User: The target is a cyclic nucleotide-binding protein from a Rhodospirillaceae bacterium: MDTDINQEVALLRKTPLFENVELAKLKLLAFASERLIFHPGQVVFKQGETGDAAYLILNGEARVTVEGASGELELARVREHEIVGEIAILCDAPRIATIIAETELSTLRISKDLFLSLIEEFPKVAIEVIRELARRLQSSNMQLQSVKARGPGD

The starting design is a 77-residue minibinder: HHHHHQVFKVLIIILKALLNIFKKVKHHGHSKEKEIFFKVKKLLKEEIAVFIANGNGDNEDFVKYFAFIFDIFAKSN

Here is the predicted structure of the unmutated complex.
């Protein structure tokens, strides 16, 4: 029991998101959160579903996809130390994308209420979420430029 | 085009998420938070400039998207 919690806390401390969160709070976060393991091809959550949690990737890789006209469109890959599912919580909106395990994927499921409280209590957590969203915005803008080169004109 | 439309939708909701989290971080006096906030605003300005330079400035969805960005900068005043 202590070994499992200590392993989770060690992983959390390596995550930039929790860089300035004190050890006692990290232990509470690990205790209050659920560790979930997904096998390759398993869906973490699906586009359109109600979002009540964010998932921190402890190990592995997942694909971020949306439904396009000709099927699944991969927008990004997410890896160790990254968080997914936060947008649905922040916008009080359905999941905007499907997350599928590419490898064996170990995650920590953080409830909506806990995630929001972390952002409010720890400014560094909020800032790291902002950094992640800014990177995704940049990526989306680059993808739009690629589509624009083929498409709609001036 | 369906791919262009999906990427637009993702971009718009990312902007909404940024607006909402900025509301939760508001009014911090700590210089580290202000520095990161400035860097994100600079990144957003650069991405908007690229977006406009690629001929997207009069797109209806972009007009809505630009309004969200403007709100972010106005509230972070």
């Amino acid at each position: 029991m202590d070994t499992d919690i200590n392993q989770e806390v060690a992983l959390l401390r390596k995550t930039p998101l929790f860089e300035n969160v004190e050890l006692a709070k990290l232990k509470l976060l690990a205790f209050a959160s659920e560790r979930l393991i997904f096998h390759p091809g398993q869906v973490v959550f699906k586009q359109g579903e109600t979002g009540d949690a964010a998932y921190l990737i402890l190990n592995g890789e997942a694909r971020v996809t949306v439904e396009g006209a000709s099927g699944e469109l991969e927008l990004a890959r997410v890896r160790e130390h990254e968080i997914v599912g936060e947008i649905a919580i922040l916008c009080d909106a359905p999941r905007i994308a499907t997350i599928i395990a590419e490898t064996e994927l170990s995650t920590l499921r953080i409830s909506k209420d806990l995630f929001l409280s972390l952002i409010e209590e720890f400014p560094k957590v909020a800032i790291e979420v902002i950094r992640e969203l800014a990177r995704r915005l940049q990526s989306s803008n680059m993808q739009l430029q690629s589509v624009k080169a083929r498409g709609p004109g001036d | 085009h369906h791919h262009h439309h999906q990427v637009f939708k993702v971009l718009i909701i990312i902007l909404k998420a940024l607006l909402n989290i900025f509301k939760k971080v508001k009014h911090h006096g700590h210089s580290k938070e202000k520095e990161i906030f400035f860097k994100v605003k600079k990144l957003l300005k650069e991405e908007i400039a690229v977006f406009i330079a690629n001929g997207n400035g009069d797109n209806e969805d972009f007009v809505k998207y630009f309004a969200f960005i403007f709100d972010i900068f106005a509230k972070s005043n």

Where do they meet?

Expert: The binder's first two helices lie against a largely hydrophobic, helical face of the target that includes Leu90, Ile130, Leu137 and Leu144. Helix 1 also reaches the target's strands and loop around Ala69, Leu73 and Leu75. All structures and outcomes here are computed predictions, and real binding may differ.

User: Call the best design so far the baseline. The first candidate has V10I, L18N, L43V and E47D. Binder Val10 touches target Leu75, Leu18 touches Ile130 and Leu133, Leu43 touches Ala134, and Glu47 hydrogen-bonds to Asn141. Is binding tighter or looser?

Expert: Looser, the prediction says, with no reliable pose. Polar Asn18 may suit its greasy surroundings poorly, but the edits can't be separated.

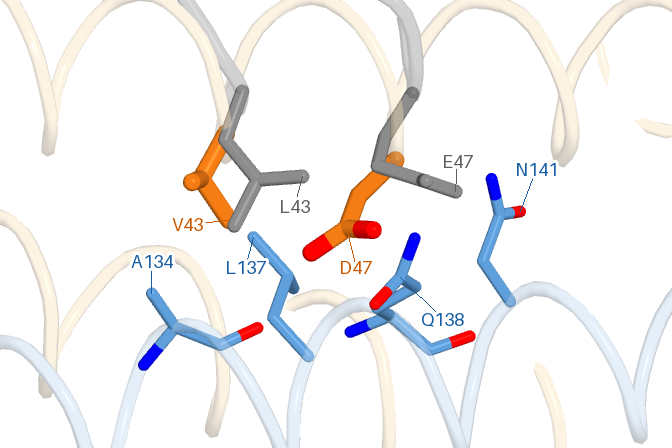
E47D and L43V, overlaid on the earlier pose near Ala134 and Asn141, with old side chains gray, new ones orange and target residues blue. Only one of the repeated predictions is pictured each time, with dashes for its possible hydrogen bonds; the description keeps to bonds found in a majority of the models.

User: Take I21Y, V40T and V50A. Ile21 nestles among target Ile119, Ala126, Val129 and Ile130, Val40 meets Ile130, and Val50 grazes Asn141. Would skipping this mean missing a better binder?

Expert: No, predicted binding declines, and the pose is uncertain. Tyrosine could crowd that hydrophobic hollow, while threonine adds polarity beside it.

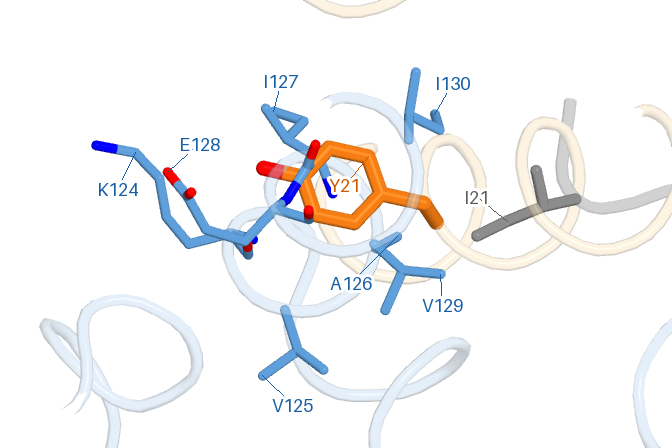
I21Y, overlaid on the earlier pose beside target Ala126, Val129 and Ile130.

User: Is binding better after V10Y, N20K and K39E? Val10 touches target Leu75, Asn20 hydrogen-bonds to Leu90's backbone, and Lys39 has no steady partner.

Expert: Better, as modelled, making this the baseline. Tyr10 spans target Leu75 and Ile96, Lys20 lies against Leu90 and Cys91, and Glu39 has no steady partner here. The larger side chains may cover more hydrophobic surface, though the credit is shared.

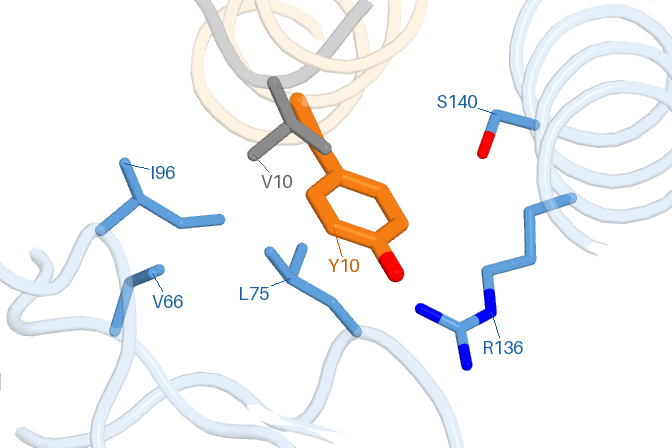
V10Y with target Leu75, Ile96 and Arg136.

User: Classify Y10F, L15E and L18T: is binding increased, decreased or unchanged? Tyr10 rests on target Leu75 and Ile96, Leu15 on Leu137, and Leu18 on Ile130 and Leu133.

Expert: Sharply decreased in the prediction, with no dependable pose. Replacing leucines with charged or polar residues plausibly spoils the hydrophobic face; losing the tyrosine hydroxyl may also matter.

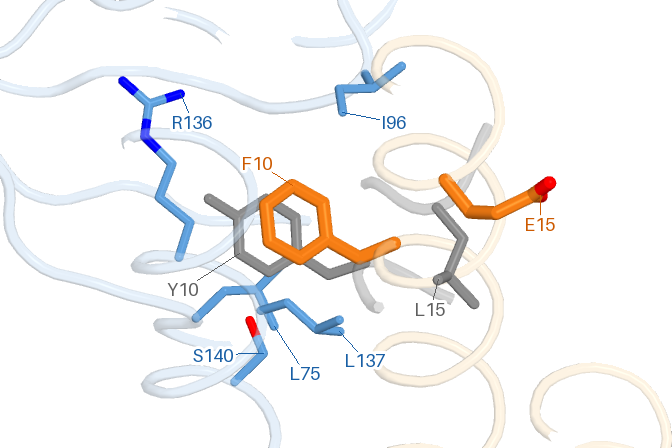
Y10F and L15E near target Leu75, Ile96 and Leu137.

User: True or false: H4E, V7I, K24R and E47I cost binding. His4 touches target Leu144, Val7 touches Gln143 and Leu144, Lys24 pairs with Glu120, and Glu47 bonds to Asn141.

Expert: False; a gain is predicted, and all four join the baseline. Glu4 forms a salt bridge with target Lys148, Ile7 also reaches Leu73 and Ser140, and Arg24 keeps the Glu120 bridge. Ile47 trades hydrogen bonding for contact with Leu137. Charge pairing and fuller packing could both contribute.

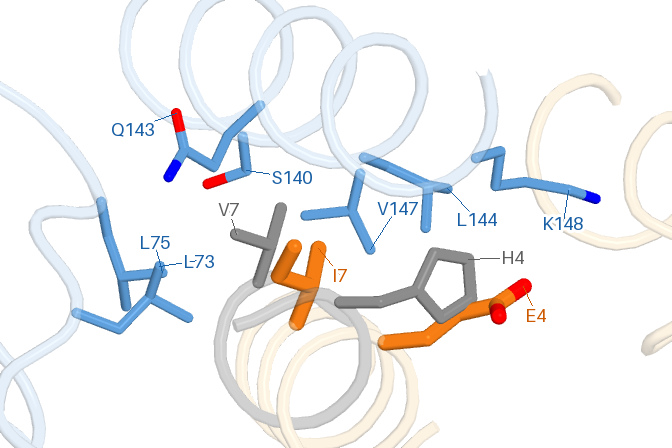
V7I and H4E with target Leu73, Leu144 and Lys148.

User: How do E39N and L43R stack up? In this baseline, Glu39 forms a salt bridge with target Arg131, and Leu43 sits on Leu133, Ala134 and Leu137.

Expert: Behind it on predicted binding. Asn39 has no steady contact, and Arg43 hydrogen-bonds to target Gln138 instead. That bond probably can't repay the lost bridge and packing.

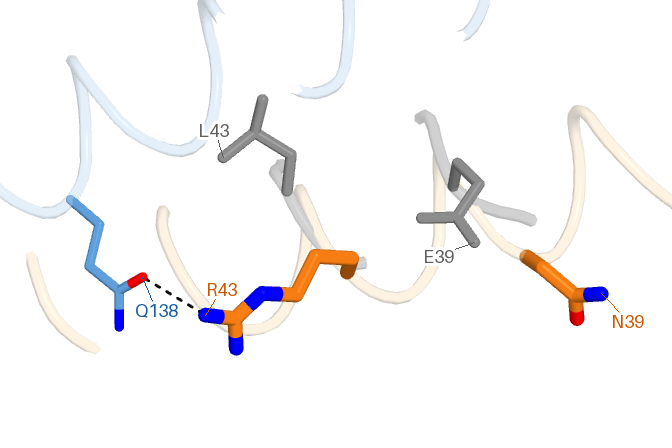
L43R and E39N near target Gln138, with the old binder overlaid on the new pose.

User: Do E35L and E46D tighten or loosen binding? Glu35 touches target Ile127, and Glu46 only brushes Leu137.

Expert: They're expected to loosen it. Neither replacement holds a steady contact, and binder Phe8 leaves target Leu144. The cause is unclear from such peripheral edits.

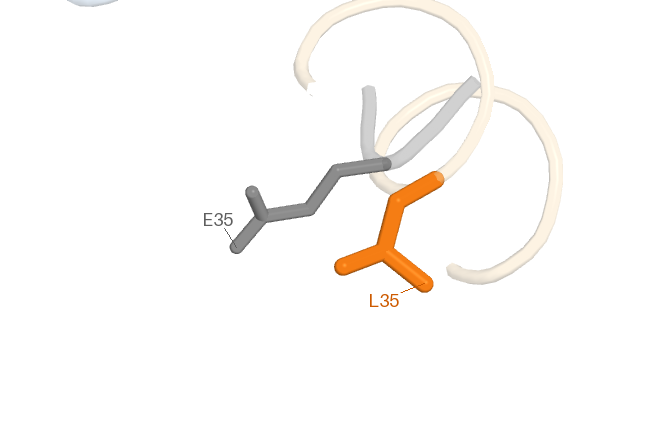
E35L, with the old binder overlaid on the new pose and no target residue close enough to draw.

User: I'm tempted to pass over I13D, since Ile13 rests on target Ile87 and Ile96. Would I miss a better binder?

Expert: Yes, it's predicted to bind better and becomes the baseline. Asp13 retains only Ile96, while binder Leu43 picks up target Ile130. These contacts don't readily explain the gain, but a hydrophobic residue seems unnecessary here.

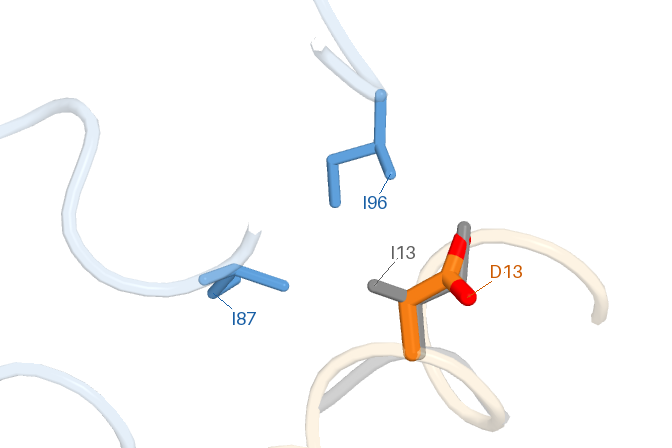
I13D with target Ile87 and Ile96.

User: Is binding better after H2D and E60P, or not? Neither His2 nor Glu60, in helix 3, has a steady target partner at this point.

Expert: Better, by the prediction, so both carry forward. Asp2 settles against the target's Gly68–Ser70 loop, hydrogen-bonding to the backbone of Ala69 and Ser70. That probably anchors the start of helix 1, although Pro60, still without steady contact, could contribute indirectly.

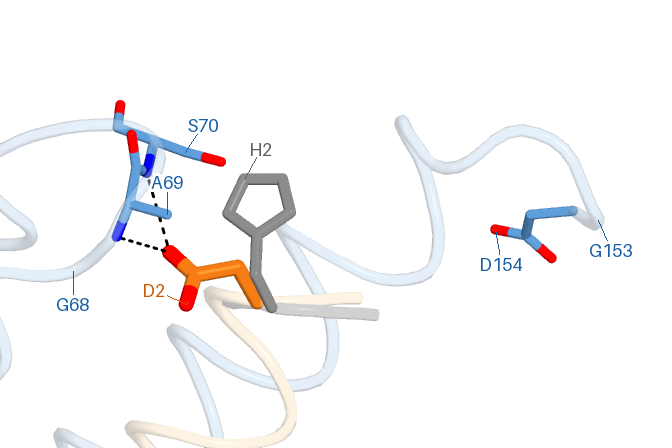
H2D with target Gly68, Ala69 and Ser70.

User: Classify L11I. Leu11, in helix 1, lies against target Leu137.

Expert: Predicted binding is greatly decreased. Ile11 touches target Leu137, Ser140 and Leu144, but binder Asp2 and His3 lose packing against Ser70. Branching near the backbone may shift the helix, so touching more residues needn't mean fitting better.

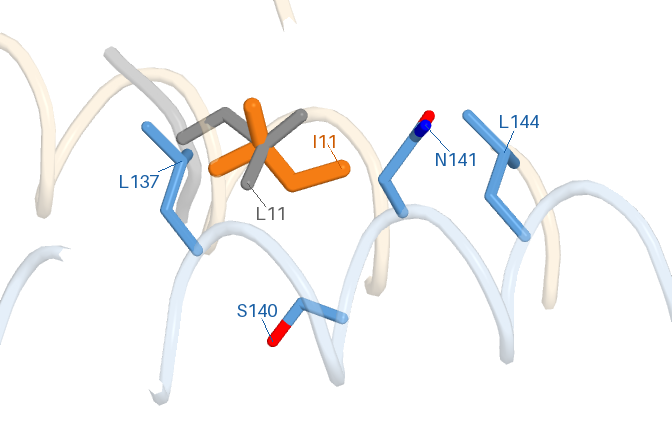
L11I with target Leu137, Ser140 and Leu144.

User: True or false: D2E, K20P, R24K and E46D cost binding. Asp2 holds the target's Ala69 loop, Lys20 touches Leu90 and Cys91, Arg24 meets Leu116 and Glu120, and Glu46 grazes Ala134 and Leu137.

Expert: True, and the computed loss is large. Glu2 keeps the loop bonds and Lys24 the Glu120 bridge, while Asp46 has no steady contact. Pro20 loses target Cys91 and is a likely culprit, since proline disrupts a helix's backbone hydrogen bonding.

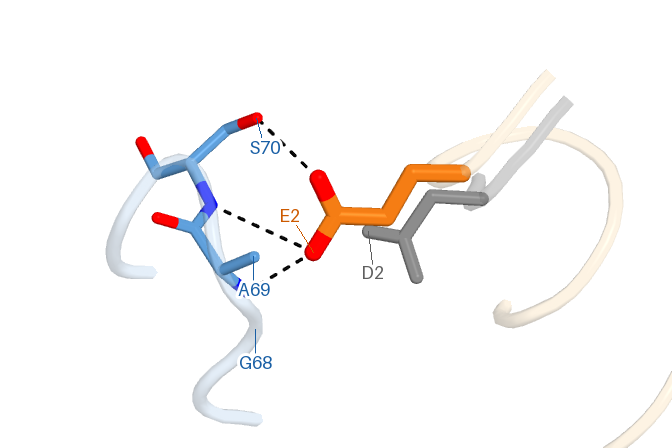
D2E with target Gly68, Ala69 and Ser70.

User: How do Q6L and V50Q compare with the baseline? Gln6 touches target Gly68, and Val50 touches Asn141.

Expert: Far behind, as predicted. Leu6 moves to target Val66 and Leu73, and Gln50 hydrogen-bonds to Asn141. Binder Asp2 and His3 lose packing on Ser70, perhaps reflecting a poorer overall fit.

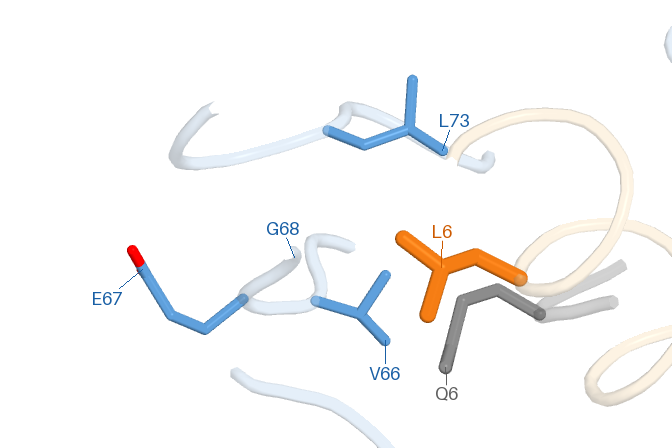
Q6L with target Val66, Gly68 and Leu73.

User: Tighter or looser with E4M, F8M, I14V and K20I? Glu4 touches target Leu144 and Lys148, Phe8 touches Leu144, Ile14 touches Arg136 and Leu137, and Lys20 touches Leu90 and Cys91.

Expert: Much looser in the model. Met8 and Ile20 keep their partners, Met4 lies by target Val147 and Lys148, and Val14 reaches only Leu133. Shrinking a central side chain and removing the acid beside Lys148 could both hurt.

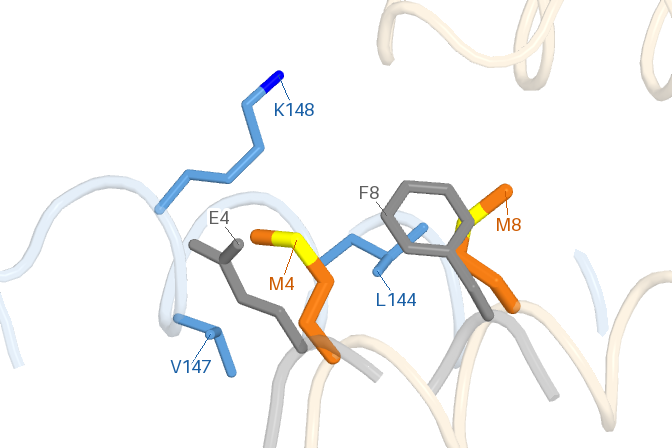
E4M and F8M with target Leu144, Val147 and Lys148.

User: Would dropping the candidate with I7F, A17Q, I21F and E35K forfeit a better binder? Ile7 lies between target Leu73 and Leu144, Ala17 faces Ile87, Leu90 and Leu133, Ile21 meets Leu90, Val129 and Ile130, and Glu35 skims Ile127.

Expert: No, predicted binding falls steeply, and no trustworthy pose emerges. Enlarging three enclosed side chains together may simply overfill the interface.

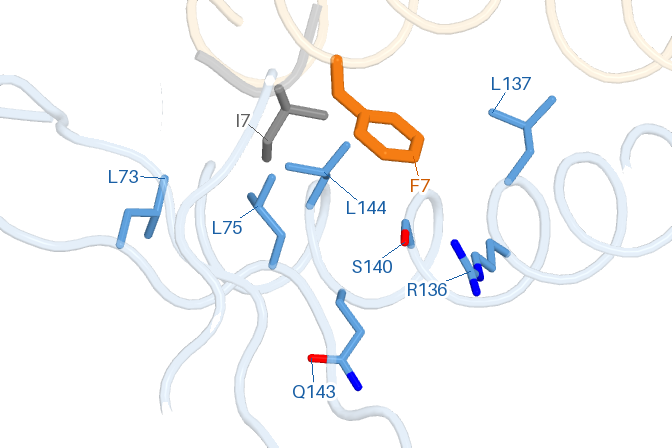
I7F near target Leu73, Ser140 and Leu144.

User: Is binding better after K32E? Lys32, in the loop after helix 1, touches target Pro123.

Expert: No, it's predicted to be far worse. Glu32 shifts to target Ile127, and distant binder His3 loses Ser70 and Val147. The charge reversal may reseat the binder, but the contacts leave the size of the loss unexplained.

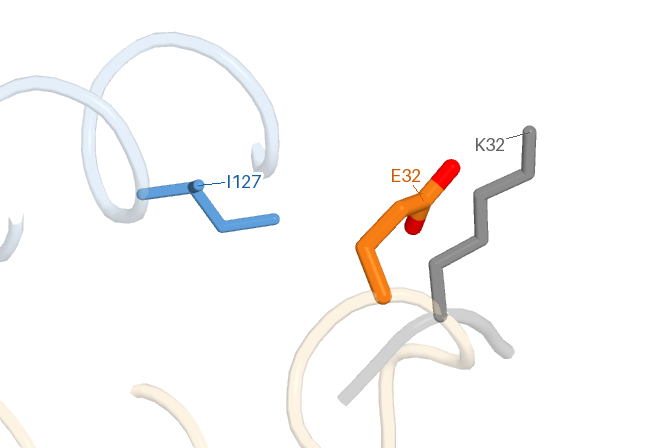
K32E near target Ile127, with the old binder overlaid on the new pose.

User: Classify Q6L with I21L. Gln6 touches target Gly68, and Ile21 sits among Leu90, Val129 and Ile130.

Expert: A large decrease is predicted. Leu6 meets target Val66 and Leu73, and Leu21 adds Ile119 to its partners, while packing on Ser70 is lost. Leucine's different shape may suit this hollow less well, though it isn't the only edit.

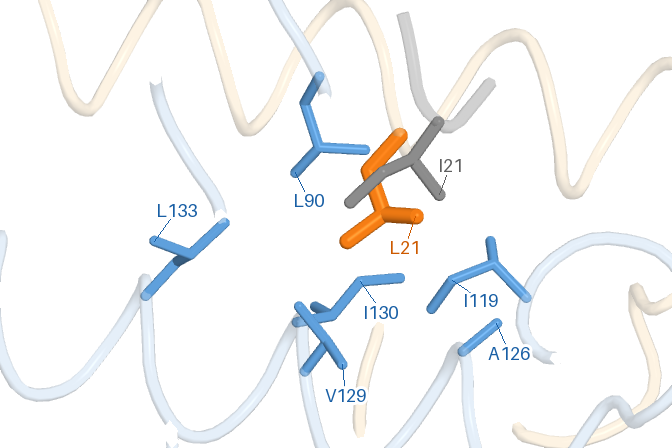
I21L with target Leu90, Ile119, Val129 and Ile130.

User: True or false: I21L, K32E and V50Q together cost binding. Ile21 occupies that same hollow, Lys32 touches target Pro123, and Val50 touches Asn141.

Expert: True, heavily so in the prediction. Leu21 again reaches target Ile119, and Gln50 bonds to Asn141. Glu32 forms salt bridges with Lys124 and Arg131 but sits near like-charged Glu128. K32E alone is already costly, and these bridges don't rescue the combination.

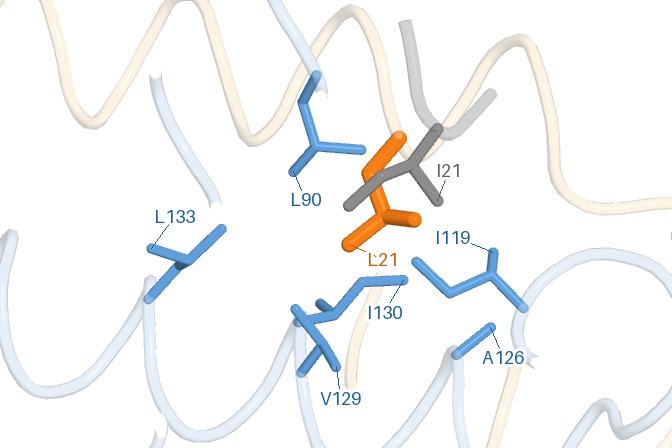
I21L with target Ile119, Ala126, Val129 and Ile130.

User: How does Q6L alone stack up, replacing the glutamine beside target Gly68?

Expert: Roughly level in predicted binding, so the baseline stays. Leu6 touches target Val66 instead. This suggests the earlier paired losses come from V50Q and I21L, or from their combination with Leu6.

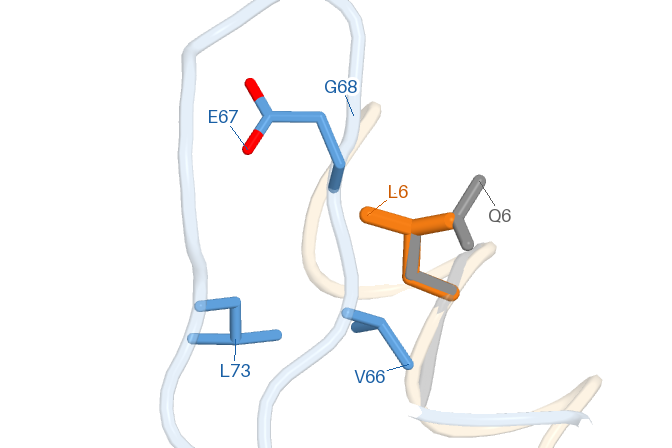
Q6L with target Val66 and Gly68.

User: Tighter or looser with Y10S, E39Q, V50F and N54L? Tyr10 covers target Leu75 and Ile96 and hydrogen-bonds to Arg136, Glu39 pairs with Arg131, Val50 touches Asn141, and Asn54 bonds to Gln145 and Lys148.

Expert: Far looser, as computed, with no convincing pose. Together the edits remove an aromatic ring, a charge and hydrogen-bonding groups, and any of these losses could matter.

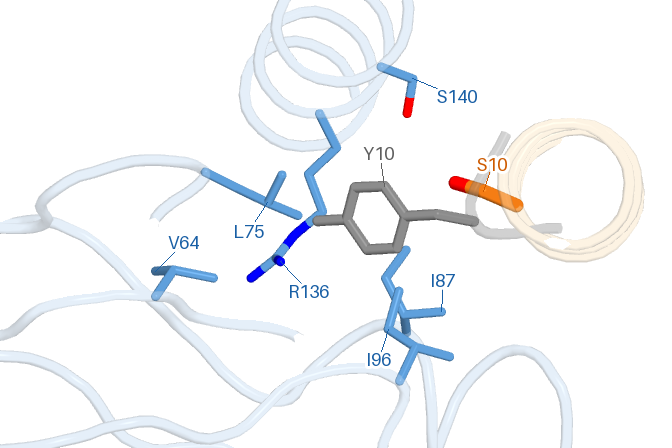
Y10S near target Leu75, Ile96 and Arg136.

User: Which design comes out best, and what does this target want?

Expert: The best carries H2D, H4E, V7I, V10Y, I13D, N20K, K24R, K39E, E47I and E60P. It has a confidently modelled interface and is predicted to bind far better than the start: HDHEHQIFKYLIDILKALLKIFKRVKHHGHSKEKEIFFEVKKLLKEIIAVFIANGNGDNPDFVKYFAFIFDIFAKSN

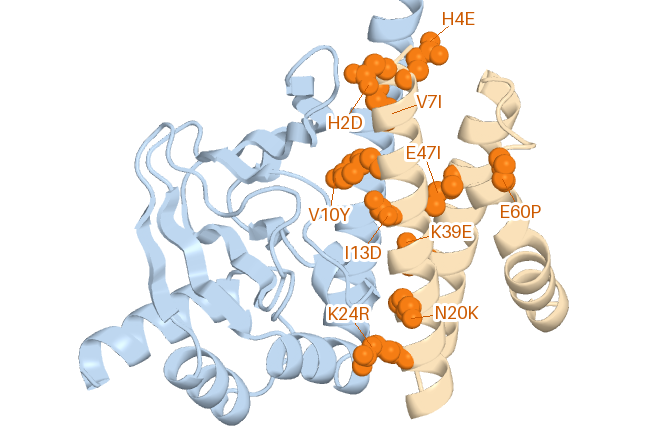
The final complex, with the target pale blue, the binder pale orange and side chains that differ from the start as orange spheres.

The predictions favor a closely fitted hydrophobic core. On binder helix 1, that means Ile7, Leu11, Ile14, small Ala17, Leu18 and Ile21, with Tyr10 reaching across target Leu75, Ile96 and Arg136. On helix 2, Leu43 and Ile47 cover target Leu137, and compact Val50 sits by Asn141.

Around that core, they favor matched polar partners: binder Asp2 at the target's Ala69–Ser70 backbone, Glu4 near Lys148, Arg24 with Glu120, Glu39 with Arg131, and Asn54 with Gln145 and Lys148. Binder position 13 prefers aspartate to isoleucine, while position 6 accepts glutamine or leucine.

The clearest things to avoid are isoleucine at binder position 11 and glutamate at 32, each predicted to be costly alone. Combined edits also argue, less directly, against polar residues at 18 or 43, leucine or aromatics at 21, larger residues at 50, and proline within helix 1.